Student: How does a binder grip a site where exposed greasy side chains sit among charged groups and bare backbone? The target is non-specific lipid-transfer protein-like 1 from Caenorhabditis elegans, and the binder is a 92-residue minibinder.

Target: MAFKSDVIFEEIKERIATDKEMVKKVGTSFRMTIAGADGKTKVWTIDAKSDTPYVGDDSSRPVEIEINIKDSDFIAIAAGKMKPDQAFMQGKMKLKGNIAKAMKLRTILDPKMLKAKL

Starting binder: SIKYKYRFFIFKKGIQVMILIPIDENGNAKPPQIPIQPPNPELEKIKDLRKKYPVKTEKDADKFVDKVREALKKYAKKHGDELTEEEDDYED

A model of the two together, with the target as the first chain:
């Protein structure tokens, strides 16, 4: 079964290529491990820190922030039903790395900026 | 629209403290949330500042942040640590 978050990551991939202000605001890099309902995981890299911004499945790129989250919770954040800080406080988003940088995820997953079908 | 006052306090030795205070369009603030990672029993006591400095307005929120900063600086000095602060306010 495909991950529902895939469509969100594809949109982020498009935006990181065209929206230089978003890249500057984010200014960090993430490895996002998405847990599916069936227990399988999918890993995405979002690099808005390096000279060559990148979104994709290349896990060899170094990142500053590691995040583990369920597919459903990720979608809830993207849909504006849950804030990233609330997800973290409730234990739904597990993070490794600098917490202030991790909260830049709200810029990437801003419901007002996302046009994906949710 | 709702404003969110975020303050991040990052110790060189690894402890991170976040303060989150939602502020509504009328300037009314919700009680501060103060996650501390990893758990630290000594720093948990800074949450008692919520009783001593109740937060109902944005001005109260600023004062509360100042008091937490004072307490965290004392902790850093006591334990030979360094403290970095970041803020990232945003509007919903």
């Amino acid at each position: 079964m495909a991950f529902k978050s895939d469509v969100i990551f594809e949109e982020i991939k498009e935006r990181i290529a065209t929206d230089k202000e978003m890249v500057k605001k984010v200014g960090t890099s993430f490895r996002m491990t998405i847990a599916g309902a069936d227990g399988k995981t999918k890993v995405w890299t979002i690099d808005a820190k390096s000279d060559t911004p990148y979104v994709g499945d290349d896990s060899s790129r170094p990142v500053e922030i590691e995040i583990n989250i369920k597919d459903s919770d990720f979608i809830a954040i993207a849909a504006g039903k849950m804030k990233p800080d609330q997800a973290f406080m409730q234990g739904k988003m597990k993070l490794k790395g600098n917490i202030a940088k991790a909260m830049k995820l709200r810029t990437i997953l801003d419901p007002k900026m996302l046009k994906a079908k949710l | 629209s709702i404003k969110y006052k975020y303050r991040f306090f990052i110790f060189k030795k690894g402890i991170q403290v976040m303060i989150l205070i939602p502020i509504d369009e009328n300037g009314n603030a919700k009680p501060p949330q103060i996650p501390i990672q990893p758990p630290n029993p000594e720093l948990e006591k800074i949450k008692d500042l919520r009783k001593k400095y109740p937060v109902k307005t944005e001005k109260d929120a600023d004062k509360f942040v100042d008091k937490v900063r004072e307490a965290l600086k004392k902790y850093a000095k006591k334990h030979g640590d360094e403290l970095t602060e970041e803020e990232d306010d945003y509007e919903d």

Tutor: It has to cover nonpolar surface without stranding polar groups away from water. The binder starts with four strands facing a largely helical site. Nothing here is measured in a lab: both the structures and the outcomes are computed.

Student: What does the binder substitution F8Q do?

Tutor: F8, on the first strand, rests against target I99, A100 and M103. The design ranks worse, with no reliable bound arrangement. Polar glutamine probably suits this nonpolar patch poorly.

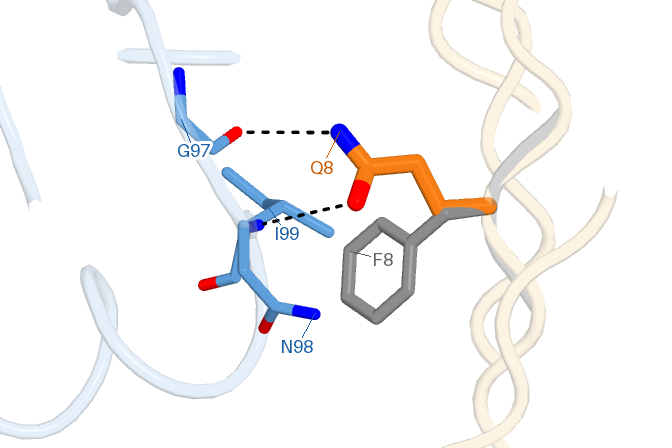
F8Q near target G97, N98 and I99, with binders overlaid, the old side chain gray, the new orange and target residues blue. Here and below, any dashes link polar atoms that lie close in one sampled model; the text follows the consensus of the predictions, so the two can differ.

Student: And Q37Y+D88H+Y90W+D92Q?

Tutor: Binder Q37 touches target F88, and binder Y90 touches target R106. Binder D88 forms salt bridges with target K104 and R106, as binder D92 does with target K83. This ranks lower, and its placement is uncertain. Removing two acids from a basic region may contribute.

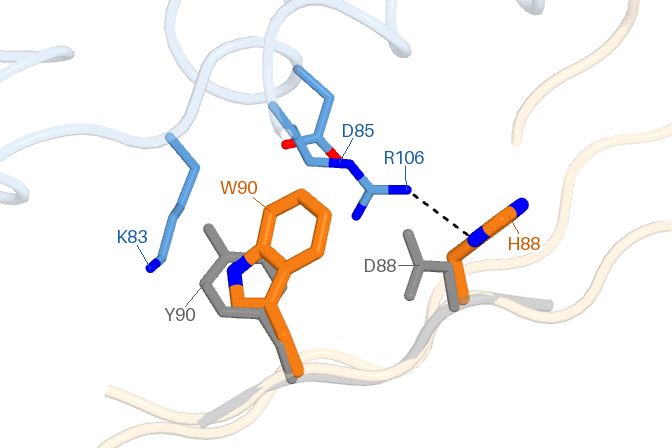
Y90W and D88H near target K83, D85 and R106, with binders overlaid.

Student: What about F8W+Q33L+D88Q+Y90S?

Tutor: Binder Q33 lies against target M89, F8 covers the nonpolar patch, and D88 and Y90 meet target R106. The set is predicted to diminish binding. Without a dependable complex, no single substitution can be blamed.

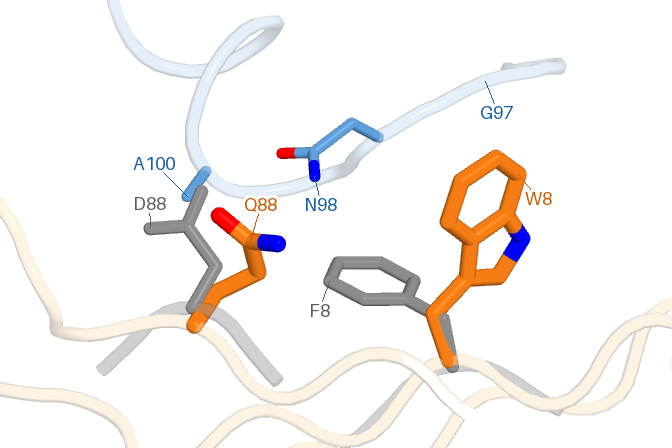
F8W and D88Q near target G97, N98 and A100, with binders overlaid.

Student: How does Q16S fare?

Tutor: Q16, on the second strand, hydrogen-bonds to the backbone of target G97 and I99 and touches N98 and I99. The design ranks worse and finds no convincing fit. Serine is probably too short to reach those backbone groups.

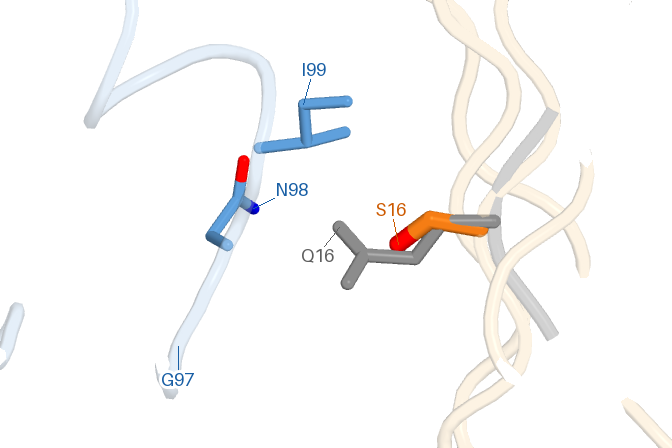
Q16S beside target G97, N98 and I99.

Student: What happens with Y6P+I15T+K67E+D88I?

Tutor: Binder Y6 touches and hydrogen-bonds to target D85, binder D88 makes its salt bridges, and I15 and K67 have no lasting target contact. This ranks lower, with the docking unresolved. Proline may disturb the first strand, though the lost acid could also matter.

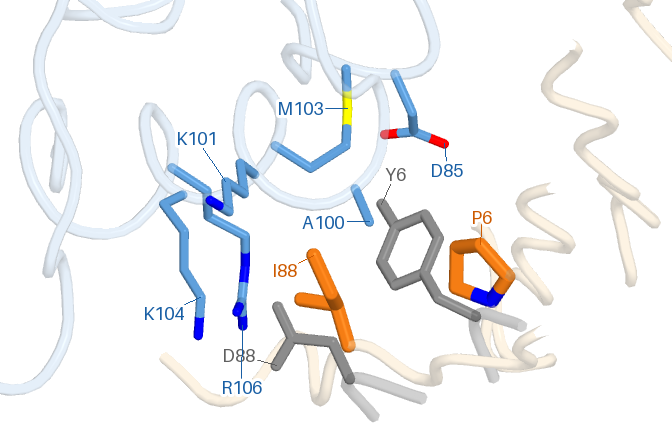
D88I and Y6P near target D85, K104 and R106.

Student: And Y6Q+F8W+L20Y+P35L?

Tutor: Alongside the Y6 and F8 contacts, binder L20 meets target D85 and M89, and binder P35 meets target F88 and M89. The design ranks worse. Its geometry is too uncertain to show why.

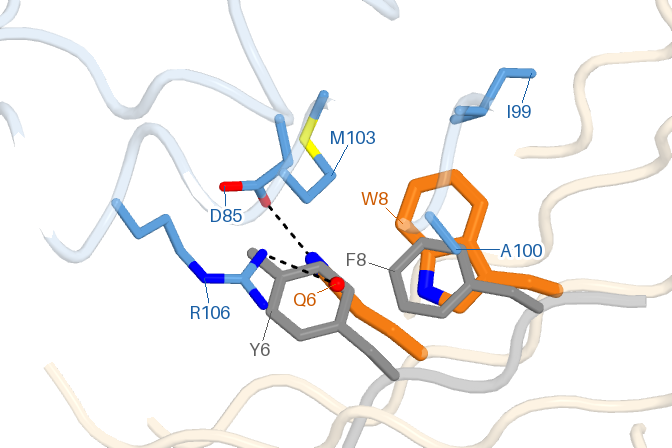
F8W and Y6Q near target D85, I99, A100 and M103.

Student: What does L49P do?

Tutor: L49 sits in the binder's first helix and has no regular target contact. The ranking is about level, so the starting design remains the running best. Proline makes no steady contact either, which may explain the indifference.

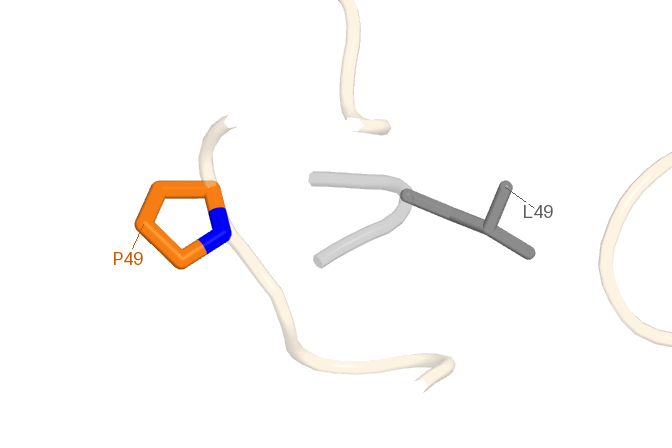
L49P with binders overlaid and no target residue close enough to draw.

Student: How about P35K?

Tutor: P35, on the third strand, leans on target F88 and M89. This is predicted to boost binding greatly and becomes the running best. Lysine keeps both contacts, while binder M18 gains target F88 and binder L20 loses target M89. Lysine's hydrocarbon stem can cover nonpolar surface, and replacing proline restores a backbone NH, perhaps letting the strand settle.

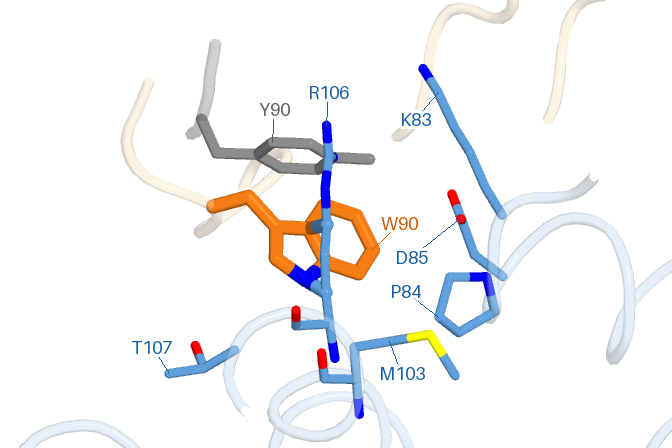
Y90W near target K83, D85, M103 and R106.

Student: That passes over Y4E+Q16Y+Q33M+Y90W, which comes just before P35K. How does it compare with the starting design?

Tutor: Binder Y4 only grazes target K83, Q16 holds the target backbone, and Q33 and Y90 meet target M89 and R106, respectively. The combination ranks lower, has no trustworthy placement and is not carried forward. Losing the Q16 hydrogen bonds is one possible cause. The designs that follow build on P35K.

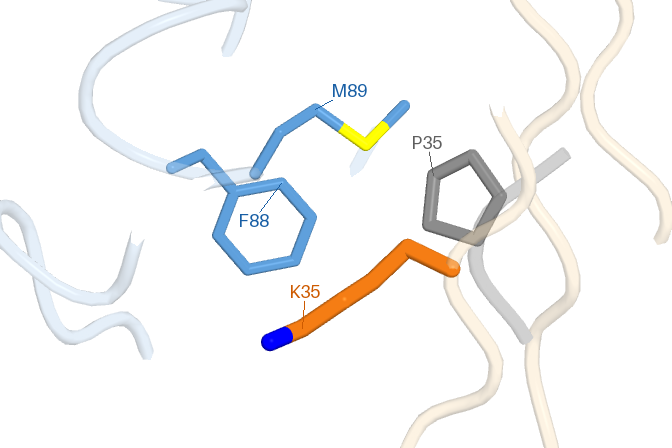
P35K beside target F88 and M89.

Student: With K35 in place, what does Y90E do?

Tutor: Y90, on the fourth strand, lies against target R106. The design ranks about the same and is not kept. Glutamate retains that contact and adds a salt bridge, while binder Y6 and Q33 gain hydrogen bonds to target R106 and Q86. Such polar pairings may barely repay the cost of shedding water.

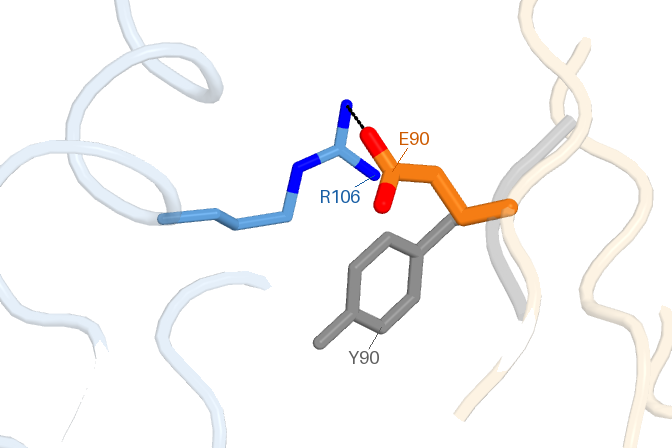
Y90E beside target R106.

Student: And Y4V+F8T+L20H+Q33Y?

Tutor: In the running best, Y4 touches target K83, F8 the nonpolar patch, L20 target D85 and Q33 target M89. This ranks worse. V4 loses its contact and T8 keeps only target A100. H20 hydrogen-bonds to target D85, which binder Y6 releases, and both H20 and Y33 touch target M89. Thinner nonpolar coverage may outweigh the gains, but the substitutions cannot be separated.

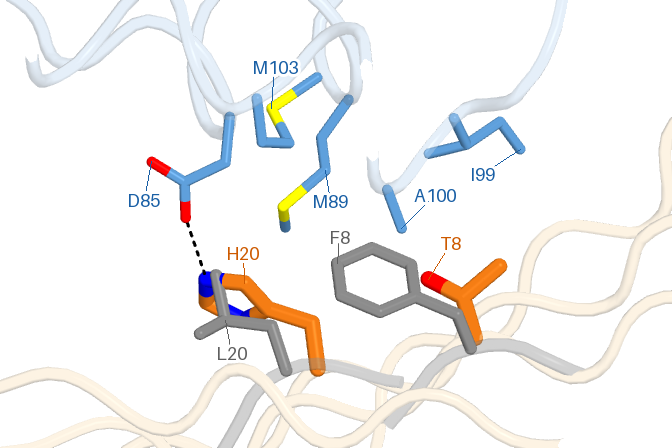
F8T and L20H near target D85, M89, I99, A100 and M103.

Student: What about Y6F+Q37M+D48E+D88E?

Tutor: Binder Y6 hydrogen-bonds to target D85, and Q37 now bonds to the backbone of target L95 besides touching F88. Binder D88 pairs with target R106, while D48 has no steady partner on the target. The design ranks far lower, with no credible complex. These substitutions look mild, yet two remove hydrogen-bonding groups, a plausible cost.

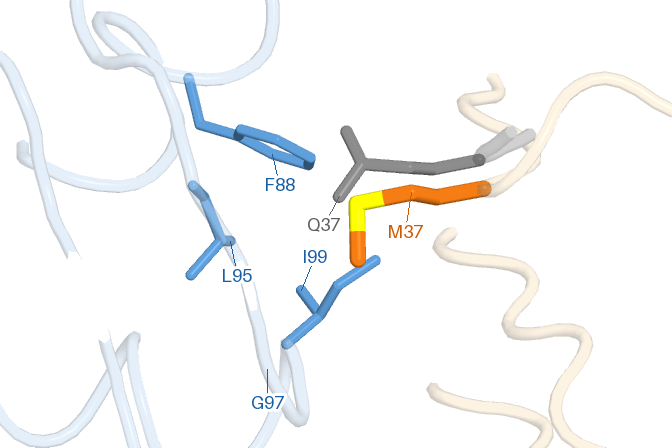
Q37M near target F88, L95, G97 and I99.

Student: How does K35M fare?

Tutor: K35 rests on target F88 and M89. The substitution is predicted to diminish binding. Methionine keeps both and adds target I99, but binder M18 and Q37 lose target F88, and binder Y4 loses target K83. A local gain seems to come at the expense of the surrounding fit.

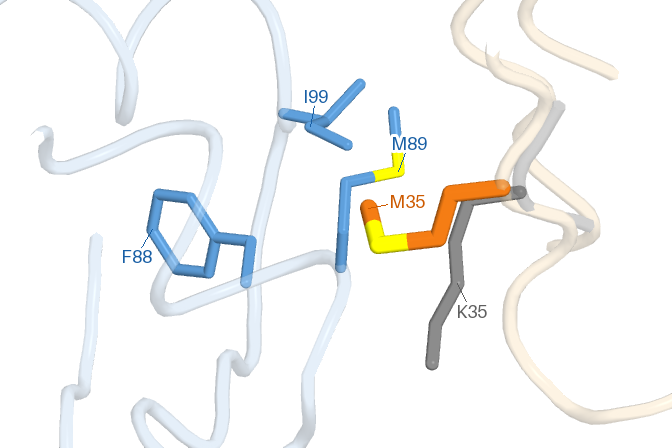
K35M beside target F88, M89 and I99.

Student: And K35Y?

Tutor: Against the same lysine on target F88 and M89, the ranking hardly moves, so K35 stays. Tyrosine also reaches target I99, and binder L20 regains target M89, but binder Q37 loses target F88 and its bond to the L95 backbone. The gains and losses may cancel.

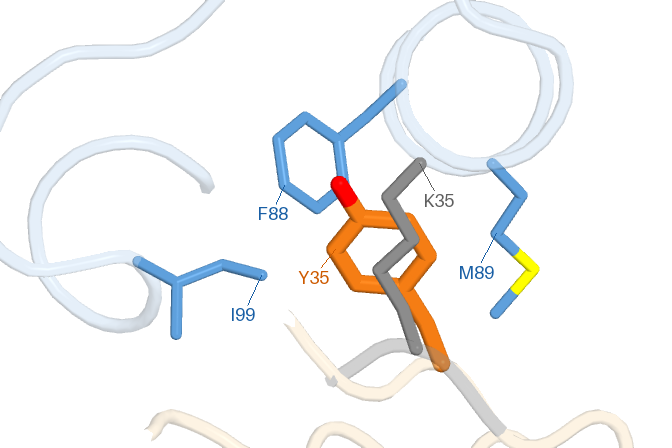
K35Y beside target F88, M89 and I99.

Student: What does Q33E do?

Tutor: Q33, on the third strand, contacts target M89. The design ranks lower, and glutamate only brushes that methionine. The two side chains have similar shapes, so the likely problem is a charge that prefers water to a nonpolar neighbor.

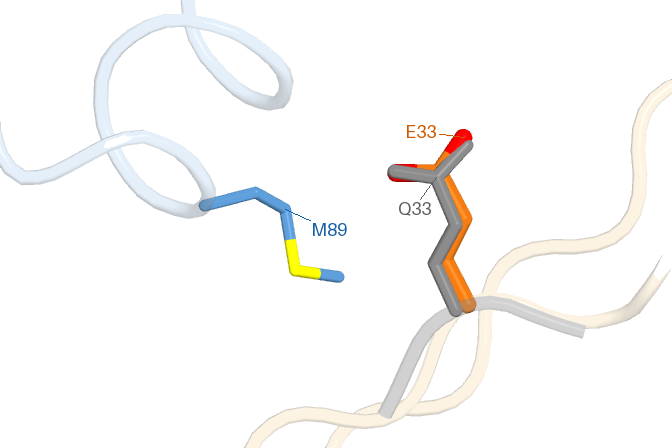
Q33E beside target M89.

Student: How about F8V?

Tutor: F8 spans target I99, A100 and M103. Predicted binding is essentially unchanged, and F8 stays. Valine holds target I99 and A100, while binder Y6 leaves target D85 and picks up M103. Compared with glutamine in the starting design, this suggests that nonpolar character matters more here than a ring.

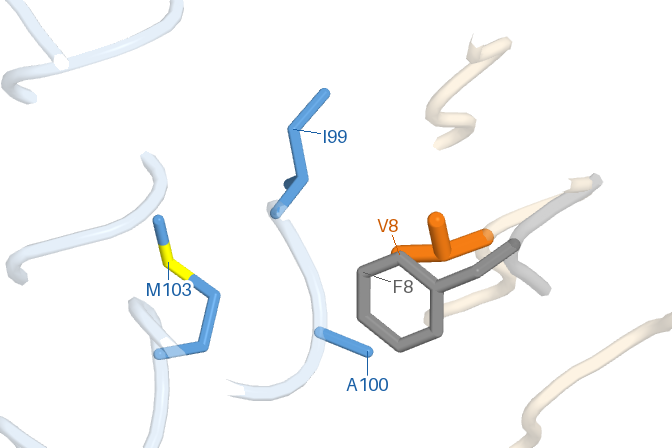
F8V beside target I99, A100 and M103.

Student: What happens with K35W?

Tutor: This again replaces the lysine lying on target F88 and M89. It ranks far higher and becomes the running best. Tryptophan touches target F88, M89, L95 and I99 and hydrogen-bonds to the F88 backbone, although binder M18 and Q37 lose their hold on F88. Its broad ring with an NH donor may combine coverage and backbone bonding in a way that methionine and tyrosine do not.

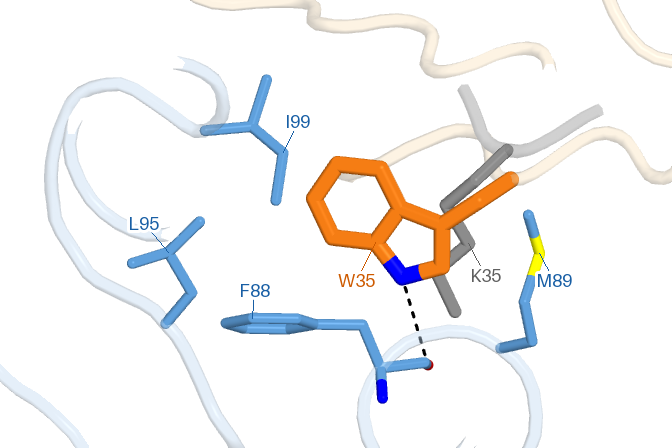
K35W beside target F88, M89, L95 and I99.

Student: With W35 in place, what does Q16Y do?

Tutor: Q16 still bonds to the backbone of target G97 and I99. The substitution is predicted to diminish binding sharply. Tyrosine lies against target G97, N98 and I99 but makes neither hydrogen bond. Together with serine, it suggests that this position depends on glutamine's reach and amide group.

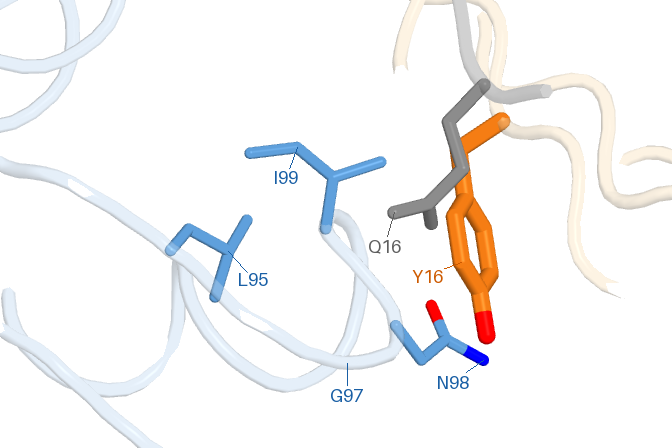
Q16Y near target L95, G97, N98 and I99.

Student: And Y6G+F11Y+P22E+W35K?

Tutor: Binder Y6 bonds to target D85 and touches M103, W35 covers the patch around target F88, and F11 and P22 have no persistent target contact. This ranks slightly better and becomes the running best. G6 and Y11 make no steady contact, and E22 just skims target Q86. K35 keeps target F88, M89 and the backbone bond. Binder M18 and Q37 regain target F88, and binder Y90 now bonds to target D85. These shifts may offset the lost rings, but no single substitution earns the credit.

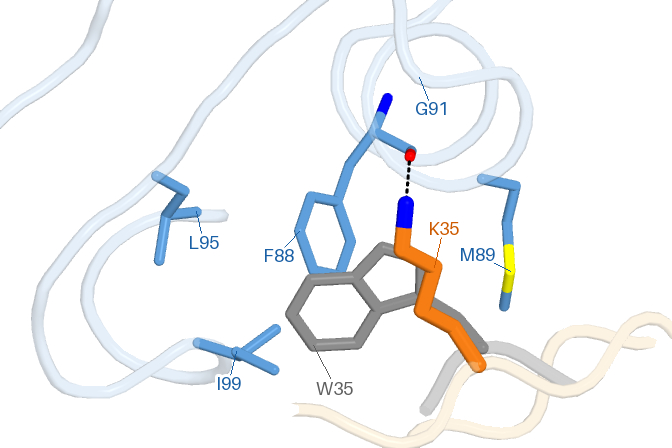
W35K near target F88, M89, G91, L95 and I99.

Student: Which design is best overall?

Tutor: That one. It carries Y6G+F11Y+P22E+P35K relative to the start, ranks far higher than the start and has a confidently predicted interface.

Final binder: SIKYKGRFFIYKKGIQVMILIEIDENGNAKPPQIKIQPPNPELEKIKDLRKKYPVKTEKDADKFVDKVREALKKYAKKHGDELTEEEDDYED

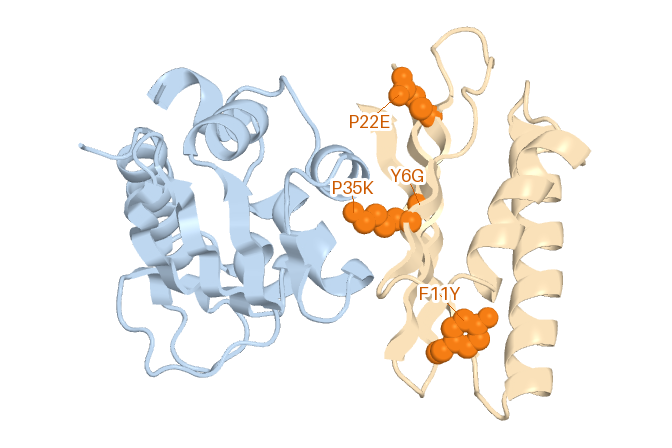
The whole final complex, with the target pale blue, the binder pale orange and side chains that differ from the start as orange spheres.

Student: So what does this target want from a binder?

Tutor: The predictions favor a nonpolar center held by hydrogen bonds to the target backbone. Binder F8 covers target I99, A100 and M103, with valine tolerated. Binder M18, never varied, spans target D85, F88, M89, I99 and M103. Glutamine is favored at binder position 16 for the backbone of target G97 and I99, and Q37 similarly reaches target L95.

At binder position 35, they favor a side chain that covers target F88 and M89 and can bond to the F88 backbone. Tryptophan ranks highest as a single substitution, while lysine serves in the final combination. Around the edge, binder D88 and D92 pair with target R106 and K83, and binder Y90 bonds to target D85, though their separate worth is unclear.

The predictions argue against glutamine at binder position 8, serine or tyrosine at 16, glutamate at 33, and proline or methionine at 35. They also discourage replacing several interface residues at once, or adding a contact at the cost of its neighbors' fit.